Student: The target is a bacterial Xcc1710-like domain-containing protein, possibly just one domain of it. What is the binding site like?

Tutor: It combines a strand with exposed backbone and a largely hydrophobic helical surface, bordered by charged residues.

Student: The target sequence is: MDVTPLIRKGSQVIQSYANGVFKVSGVRYDHALLVSVDEAAPWDIGDITDIADLNLQHFSSLIERSEHIDVVLLGCGKTMTFILPALRAELKKSGISVDVMDTGAACRTYNVLMAEGRRVVCALLTA

And our starting minibinder, 69 residues long, is: MEDDDNYFDLENDPEDQMQFKIMLSVVRILSKILPPSKKGFKIFIAVFKVLDKILTPIMRKLRRIRKQQ

Predicted starting complex, target first:
């Protein structure tokens, strides 16, 4: 069964996630990813696999567009982890509201918020 | 047969399609009663986290039953 009629045309939809591979609007990605309504792009975080190691510069492209983003969903991988409180505070000061959840939850929540027409970005680690 | 918490297939998995439809319906109802504000949006996210925690194990169990036939 296809849920495409429930999703706005032209929007990026996360169609599947398995074994470290995302399928977004027909394209497969096997690396960390930024998904917004308009595009899916590589997330330039180098070899980081734990969100506790992220810093403000990893969010620079999102901060530049912060007035157009309501929330960033941060997919932290298979196991729940937390970003440093100092980073969350700096992101909030820069206009970025971030919510952390496992990668699968982030993908599912993104699809629903995008289908509701919200300005959501999904920042995803693999694994 | 392995189950993975980081799996979904919105194109081909009826359990994932069902979860999407349920979550979308809840959001649409909630949008009618919550203010269009930053506080209202935080409530959306909190509801989503709870709903995802409840539904995902149920859908995983249903998927396992379906695939074992």

How do they meet?

Tutor: The binder's opening loop runs along the target strand from Gln15 to Ala18, while its two helices cover the area around target Val112 and Leu113. Every structure and every effect on binding we discuss is computed, not measured.

Student: What does changing binder aspartate 4 to asparagine do?

Tutor: It is predicted to be harmless. Either side chain only grazes target Lys78, so the charge at this loop position seems to matter little. The starting sequence remains the best design so far, since only helpful replacements are carried forward.

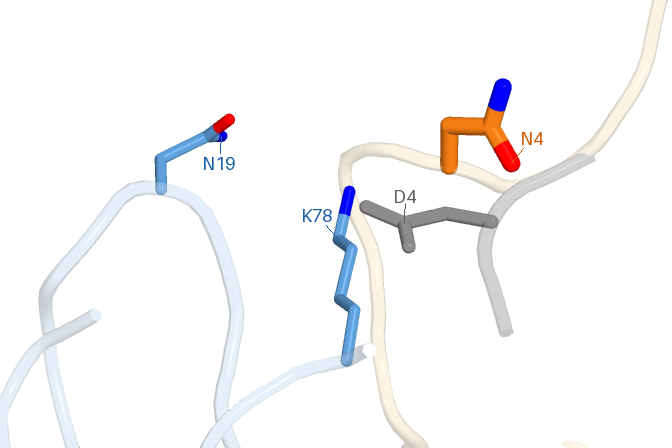
Binder aspartate 4 to asparagine, with the old side chain gray, the new one orange, and target Asn19 and Lys78 blue. Only one of the repeated predictions is pictured each time, with dashes for its possible hydrogen bonds; the text counts only contacts that most of the models share.

Student: And asparagine 6 to threonine?

Tutor: The prediction is neutral. Binder Asn6 rests against target Tyr17 and Lys78, whereas threonine meets target Ala18. Binder Tyr7 takes over the vacated contacts and adds a backbone hydrogen bond with Tyr17, which may compensate.

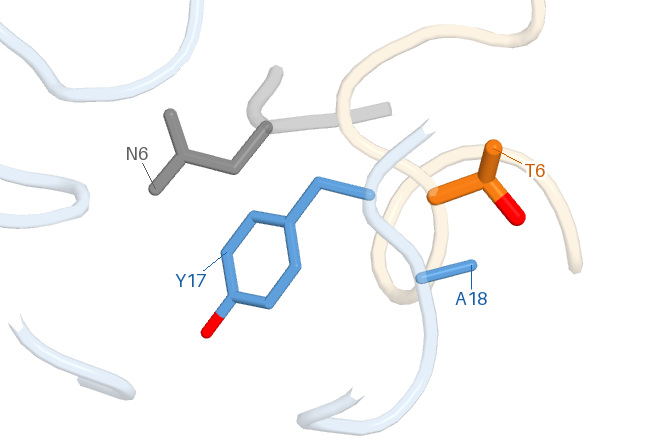
Binder asparagine 6 to threonine near target Tyr17 and Ala18, with the old binder overlaid on the new pose.

Student: What about aspartate 3 to asparagine together with phenylalanine 41 to leucine?

Tutor: That pair is predicted to be helpful. Binder position 3 has no stable contact either way. In the second helix, Leu41 keeps the ring's contacts with target Asp70, Val71 and Leu113, but not Arg118. Binder Ile45 now reaches Val71, while binder Thr56 loses its hydrogen bond to target Arg108. A smaller side chain may let the helix settle differently, but neither replacement can be credited alone. Both enter the best design so far.

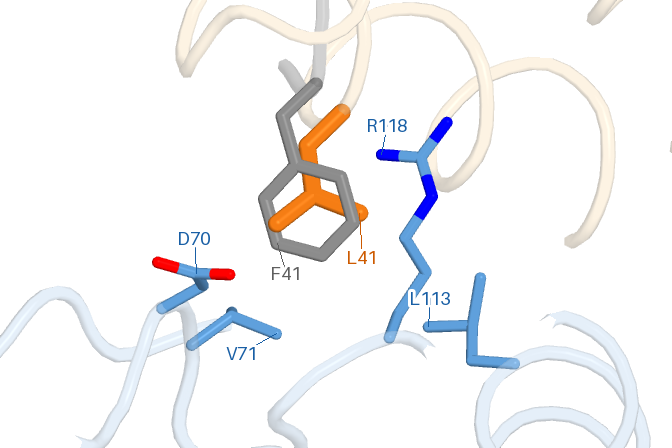
Binder phenylalanine 41 to leucine, with target Asp70, Val71, Leu113 and Arg118.

Student: How does lysine 21 to leucine fare?

Tutor: It comes out harmless in the prediction. This first-helix position trades target Leu6 for Met1 and Val3, and binder Thr56 regains its hydrogen bond. One hydrophobic contact seems about as good as another here, and lysine stays.

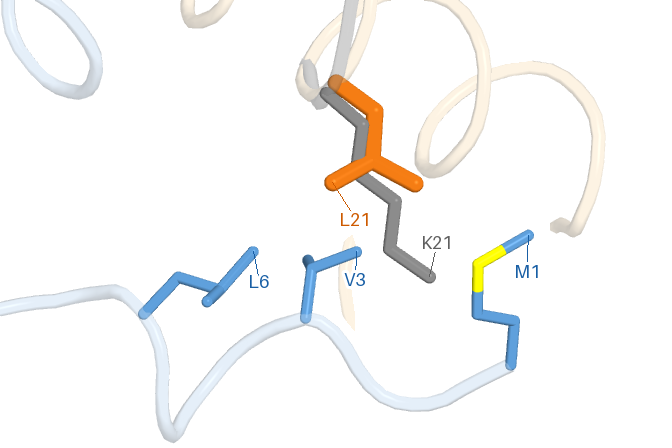
Binder lysine 21 to leucine beside target Met1, Val3 and Leu6.

Student: And glutamine 17 to lysine?

Tutor: No real change is predicted. Binder Gln17, in the first helix, touches target Met1 and Val3 and hydrogen-bonds to the Met1 backbone. Lysine holds none of these contacts, which suggests they contribute little.

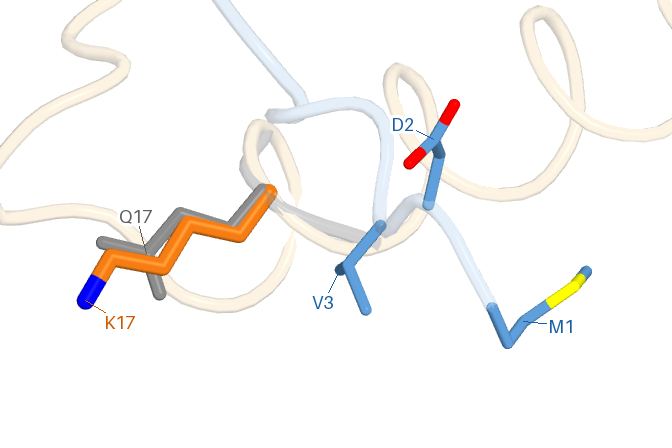
Binder glutamine 17 to lysine near target Met1, Asp2 and Val3.

Student: Suppose a design combines leucine 24 to tyrosine with lysine 38 to arginine?

Tutor: The combination is predicted to be harmless. Binder Tyr24 retains target Leu6 and Glu116 and adds Ala115. Where binder Lys38 only brushed target Asp70, arginine forms a salt bridge, plus a hydrogen bond to the backbone of target Ile69. The binder's Thr56 bond also returns. However, Arg38 sits near target Arg119, and repulsion may offset the gains. Neither replacement is kept.

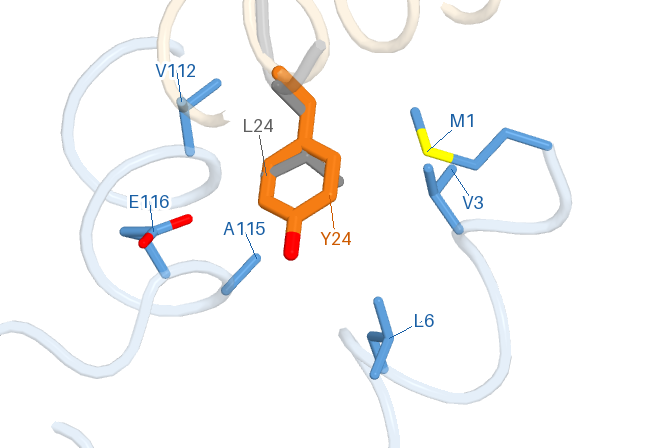
Binder leucine 24 to tyrosine among target Leu6, Val112, Ala115 and Glu116.

Student: What happens with asparagine 6 to aspartate?

Tutor: Its predicted effect is neutral. In the best design so far, binder Asn6 touches target Tyr17 and Lys78 and hydrogen-bonds to the backbone of Thr103 and Gly104. Aspartate keeps only Lys78, whose opposite charge perhaps makes up for the losses.

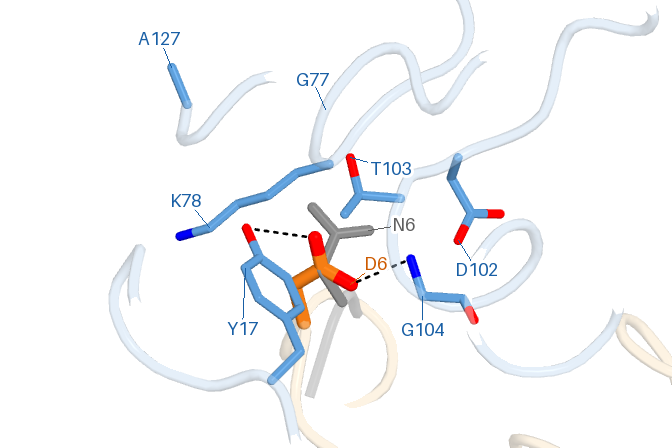
Binder asparagine 6 to aspartate, with target Tyr17, Lys78, Thr103 and Gly104.

Student: And phenylalanine 8 to tyrosine with phenylalanine 44 to glutamate?

Tutor: Together they are predicted to be harmless. In the binder's loop, Tyr8 preserves contact with target Ile14 and Cys107 and the backbone bond to Tyr17. It gives up packing along target Gln15 to Tyr17, but reaches Arg108 and hydrogen-bonds to Asn111. In the second helix, Glu44 turns a contact with target Arg118 into a salt bridge. Opposing effects could be hidden in this pair, and both phenylalanines stay.

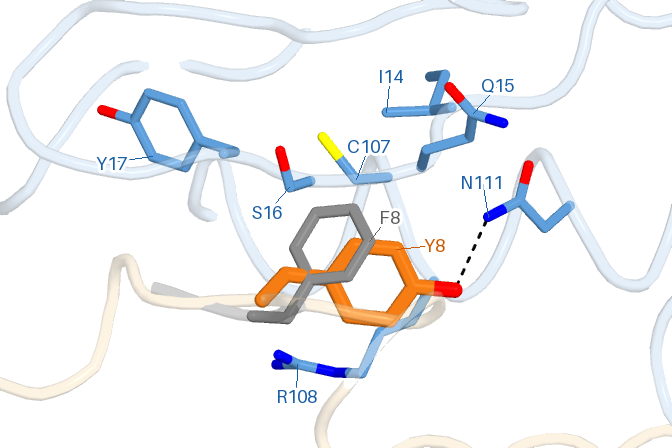
Binder phenylalanine 8 to tyrosine, with target Ile14, Tyr17, Cys107, Arg108 and Asn111.

Student: What about leucine 10 to histidine with leucine 24 to isoleucine?

Tutor: This pair is predicted to be harmful. Binder His10 keeps the backbone bond to target Gln15 but loses leucine's packing against Val3 and Gln15. Binder Ile24 leaves target Leu6 and Glu116 for Val112, which binder Met23 also reaches, and binder Phe20 loses target Ile7. Poorer cover of the target's hydrophobic N-terminal stretch is a plausible cause, though either replacement could be responsible.

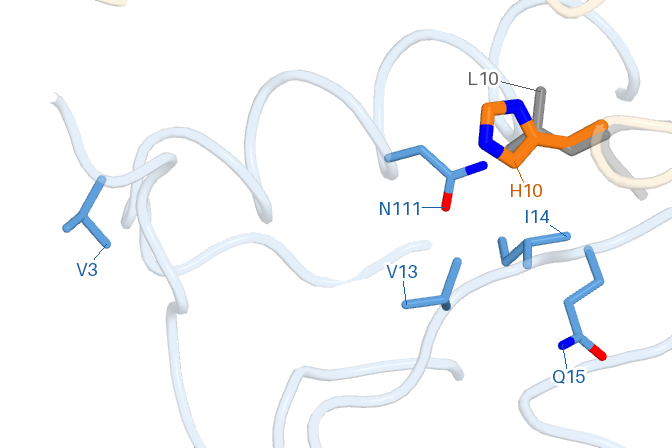
Binder leucine 10 to histidine near target Val3, Ile14 and Gln15.

Student: And phenylalanine 20 to leucine with aspartate 52 to histidine?

Tutor: Harmless, according to the prediction. Binder Phe20 spans target Val3, Leu6, Ile7, Asn111 and Val112, while leucine merely skims Val112, and binder Leu10 loses Val3 too. In the second helix, Asp52 forms a salt bridge with target Arg108 but lies near the like-charged Asp102. Histidine gives up the bridge, hydrogen-bonds to Asp102 and touches target Gly104 as well as Ala105. Binder Asp16, Gln19 and Met23 now engage Arg108, possibly balancing the losses.

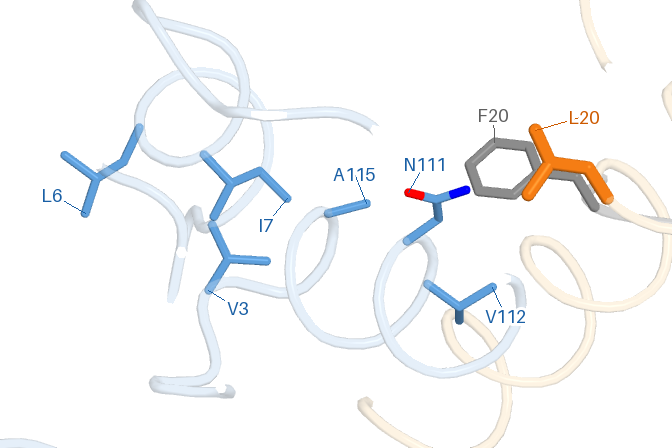
Binder phenylalanine 20 to leucine among target Val3, Leu6, Ile7, Asn111 and Val112.

Student: What does phenylalanine 20 to methionine do alone?

Tutor: It too is predicted to be harmless. Methionine keeps only target Asn111 and adds Arg108, and binder Leu10 again loses target Val3. Binder Gln19 and Met23 move against Arg108, with Met23 also covering target Val112, so neighbours seem able to stand in for the ring.

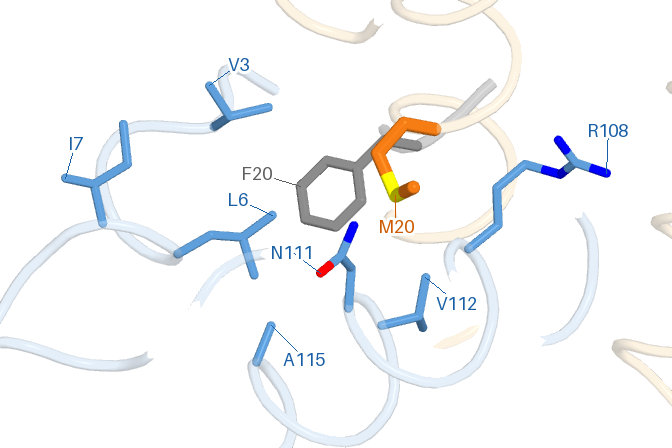
Binder phenylalanine 20 to methionine, with target Val3, Leu6, Ile7, Arg108, Asn111 and Val112.

Student: And aspartate 52 to valine?

Tutor: Predicted binding is about the same. Valine still touches target Ala105, and removes both the attraction to Arg108 and the like-charge pairing with Asp102. Binder Asp16 supplies a salt bridge to Arg108 instead, and binder Gln19 a hydrogen bond, which may explain the tolerance.

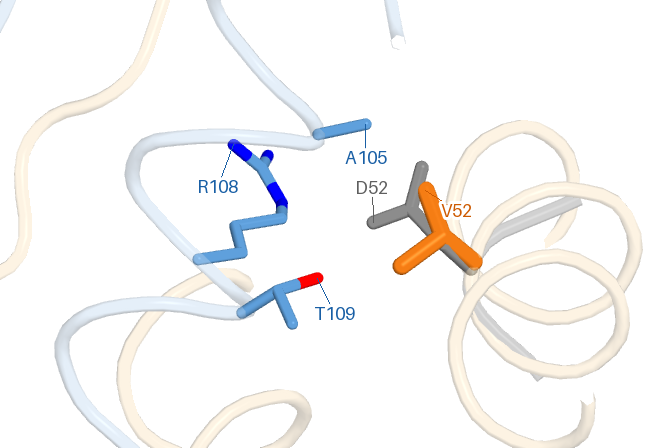
Binder aspartate 52 to valine beside target Ala105, Arg108 and Thr109.

Student: How about lysine 21 to arginine?

Tutor: That replacement is predicted to be harmless. Arginine lets go of target Leu6 and finds no lasting partner. Together with the leucine design, this suggests that little depends on this side chain.

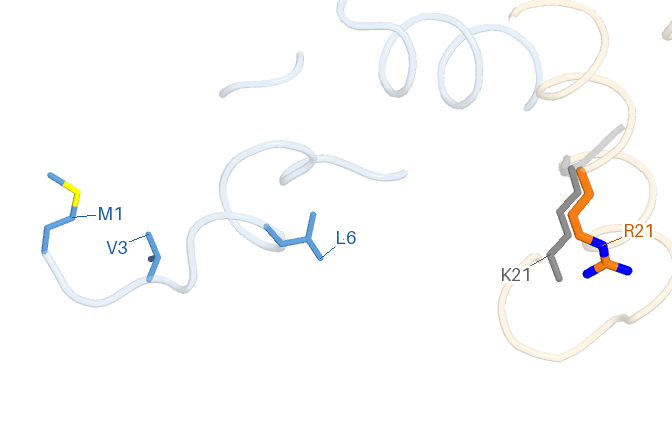
Binder lysine 21 to arginine near target Met1, Val3 and Leu6.

Student: What comes of aspartate 5 to proline?

Tutor: It is predicted to be helpful, and joins the best design so far. Binder Asp5 has only glancing contact with target Asp102 and Arg108, and proline has no consistent contact. Elsewhere, binder Lys21 gains target Met1, and binder Thr56 recovers its bond to Arg108. Proline restricts the backbone and may steady the loop, but the local contacts do not explain the gain.

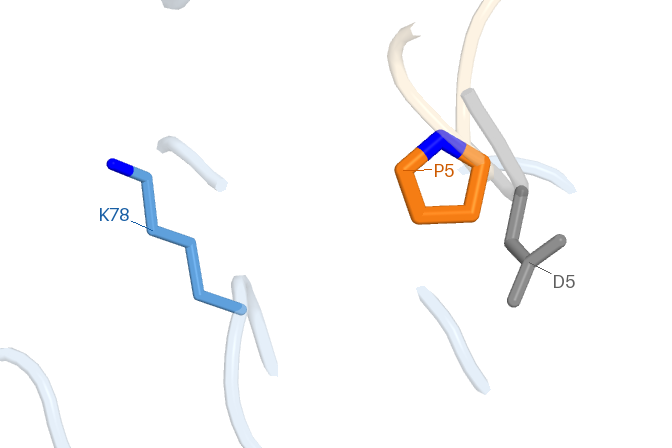
Binder aspartate 5 to proline, with target Lys78.

Student: And phenylalanine 8 to tyrosine by itself?

Tutor: Here it is predicted to be harmful. Tyrosine retains most contacts and again adds target Arg108 and a hydrogen bond to Asn111. It loses packing against target Tyr17, however, and binder Tyr7 loses target Ala18, although other loop residues gain contacts. Accommodating the hydroxyl may shift the loop unfavorably. The earlier, neutral tyrosine design had Glu44 and lacked Pro5, so the cost may have been masked or may depend on context.

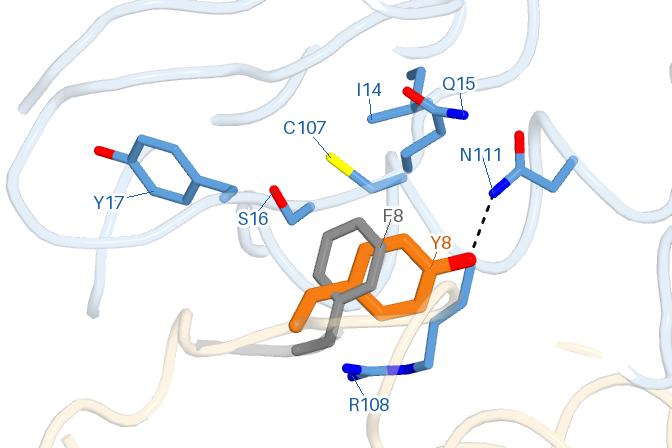
Binder phenylalanine 8 to tyrosine beside target Ile14 through Tyr17, Cys107, Arg108 and Asn111.

Student: What about phenylalanine 48 to leucine?

Tutor: The prediction is that it helps, so it enters the best design so far. Both side chains reach from the second helix to target Thr109, Val112 and Leu113. The gains lie elsewhere: binder Leu10, Leu24 and Leu41 pick up target Gln15, Ala115 and Arg118, respectively. Leucine may fill the same hydrophobic patch while letting the binder sit more snugly.

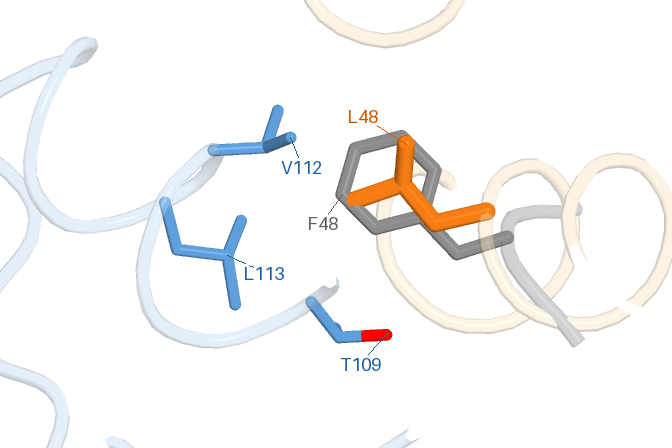
Binder phenylalanine 48 to leucine against target Thr109, Val112 and Leu113.

Student: And glutamate 11 to alanine with lysine 38 to arginine?

Tutor: These are predicted to be harmless together. In the binder's loop, Ala11 loses the salt bridge to target Lys23 and scarcely reaches Gln15. Binder Arg38 loses lysine's faint contact with target Asp70, and its earlier salt bridge does not reappear. Neither bridge looks essential.

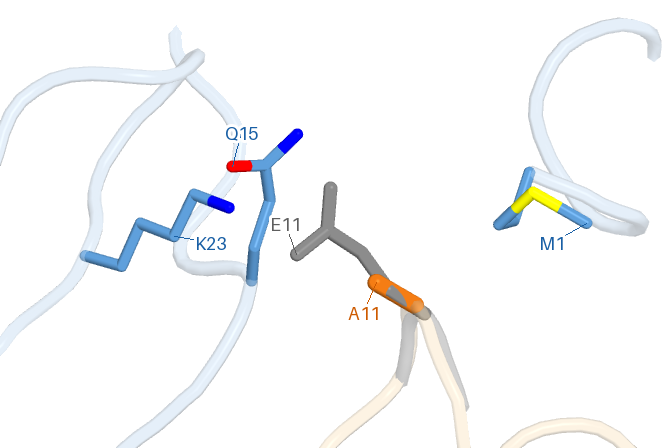
Binder glutamate 11 to alanine, with target Met1, Gln15 and Lys23.

Student: How does leucine 10 to proline fare?

Tutor: It is predicted to be harmful. Proline still touches target Val3, but loses both the packing and the backbone hydrogen bond with Gln15. Binder Phe8 also loses packing against target Gln15 and Tyr17, and binder Glu11 against target Lys23. Proline has no backbone amide hydrogen to donate, which probably loosens the loop's pairing with the strand.

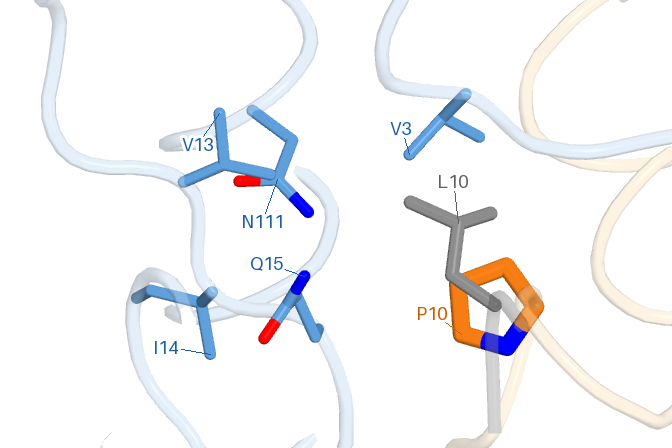
Binder leucine 10 to proline near target Val3, Ile14 and Gln15.

Student: Which design is best overall?

Tutor: The one combining aspartate 3 to asparagine, aspartate 5 to proline, phenylalanine 41 to leucine and phenylalanine 48 to leucine. It is predicted to be far better than the start, with a confidently modelled interface.

Its sequence is: MENDPNYFDLENDPEDQMQFKIMLSVVRILSKILPPSKKGLKIFIAVLKVLDKILTPIMRKLRRIRKQQ

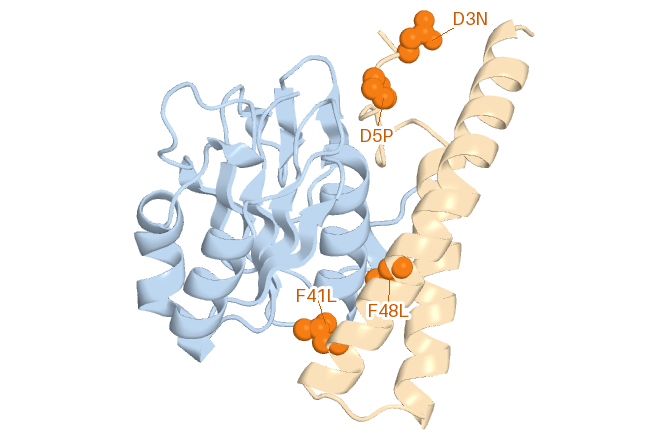
The final complex, with the target pale blue, the binder pale orange, and side chains that differ from the start as orange spheres.

Student: So what does this target want from a binder?

Tutor: The predictions favor a loop paired with the target strand, through backbone bonds from binder Phe8 to target Tyr17 and from binder Leu10 to target Gln15. They favor hydrophobic side chains at both positions, and argue against tyrosine at 8, proline at 10, and histidine at 10 combined with isoleucine at 24. Proline does suit position 5, outside the pairing.

On the helices, they favor hydrophobic cover for target Val71, Val112 and Leu113, with leucine preferred to phenylalanine at binder position 48 and possibly at 41. Binder Phe20, Leu24, Val27 and Ile45 extend that surface, although position 20 tolerates smaller hydrophobic residues.

Around the edge, binder Arg28, Lys49 and Asp52 pair with target Glu116, Asp99 and Arg108. Yet designs that add or remove salt bridges show little predicted change, so the predictions favor protecting the strand pairing and fitting the hydrophobic side chains over adding more charged contacts.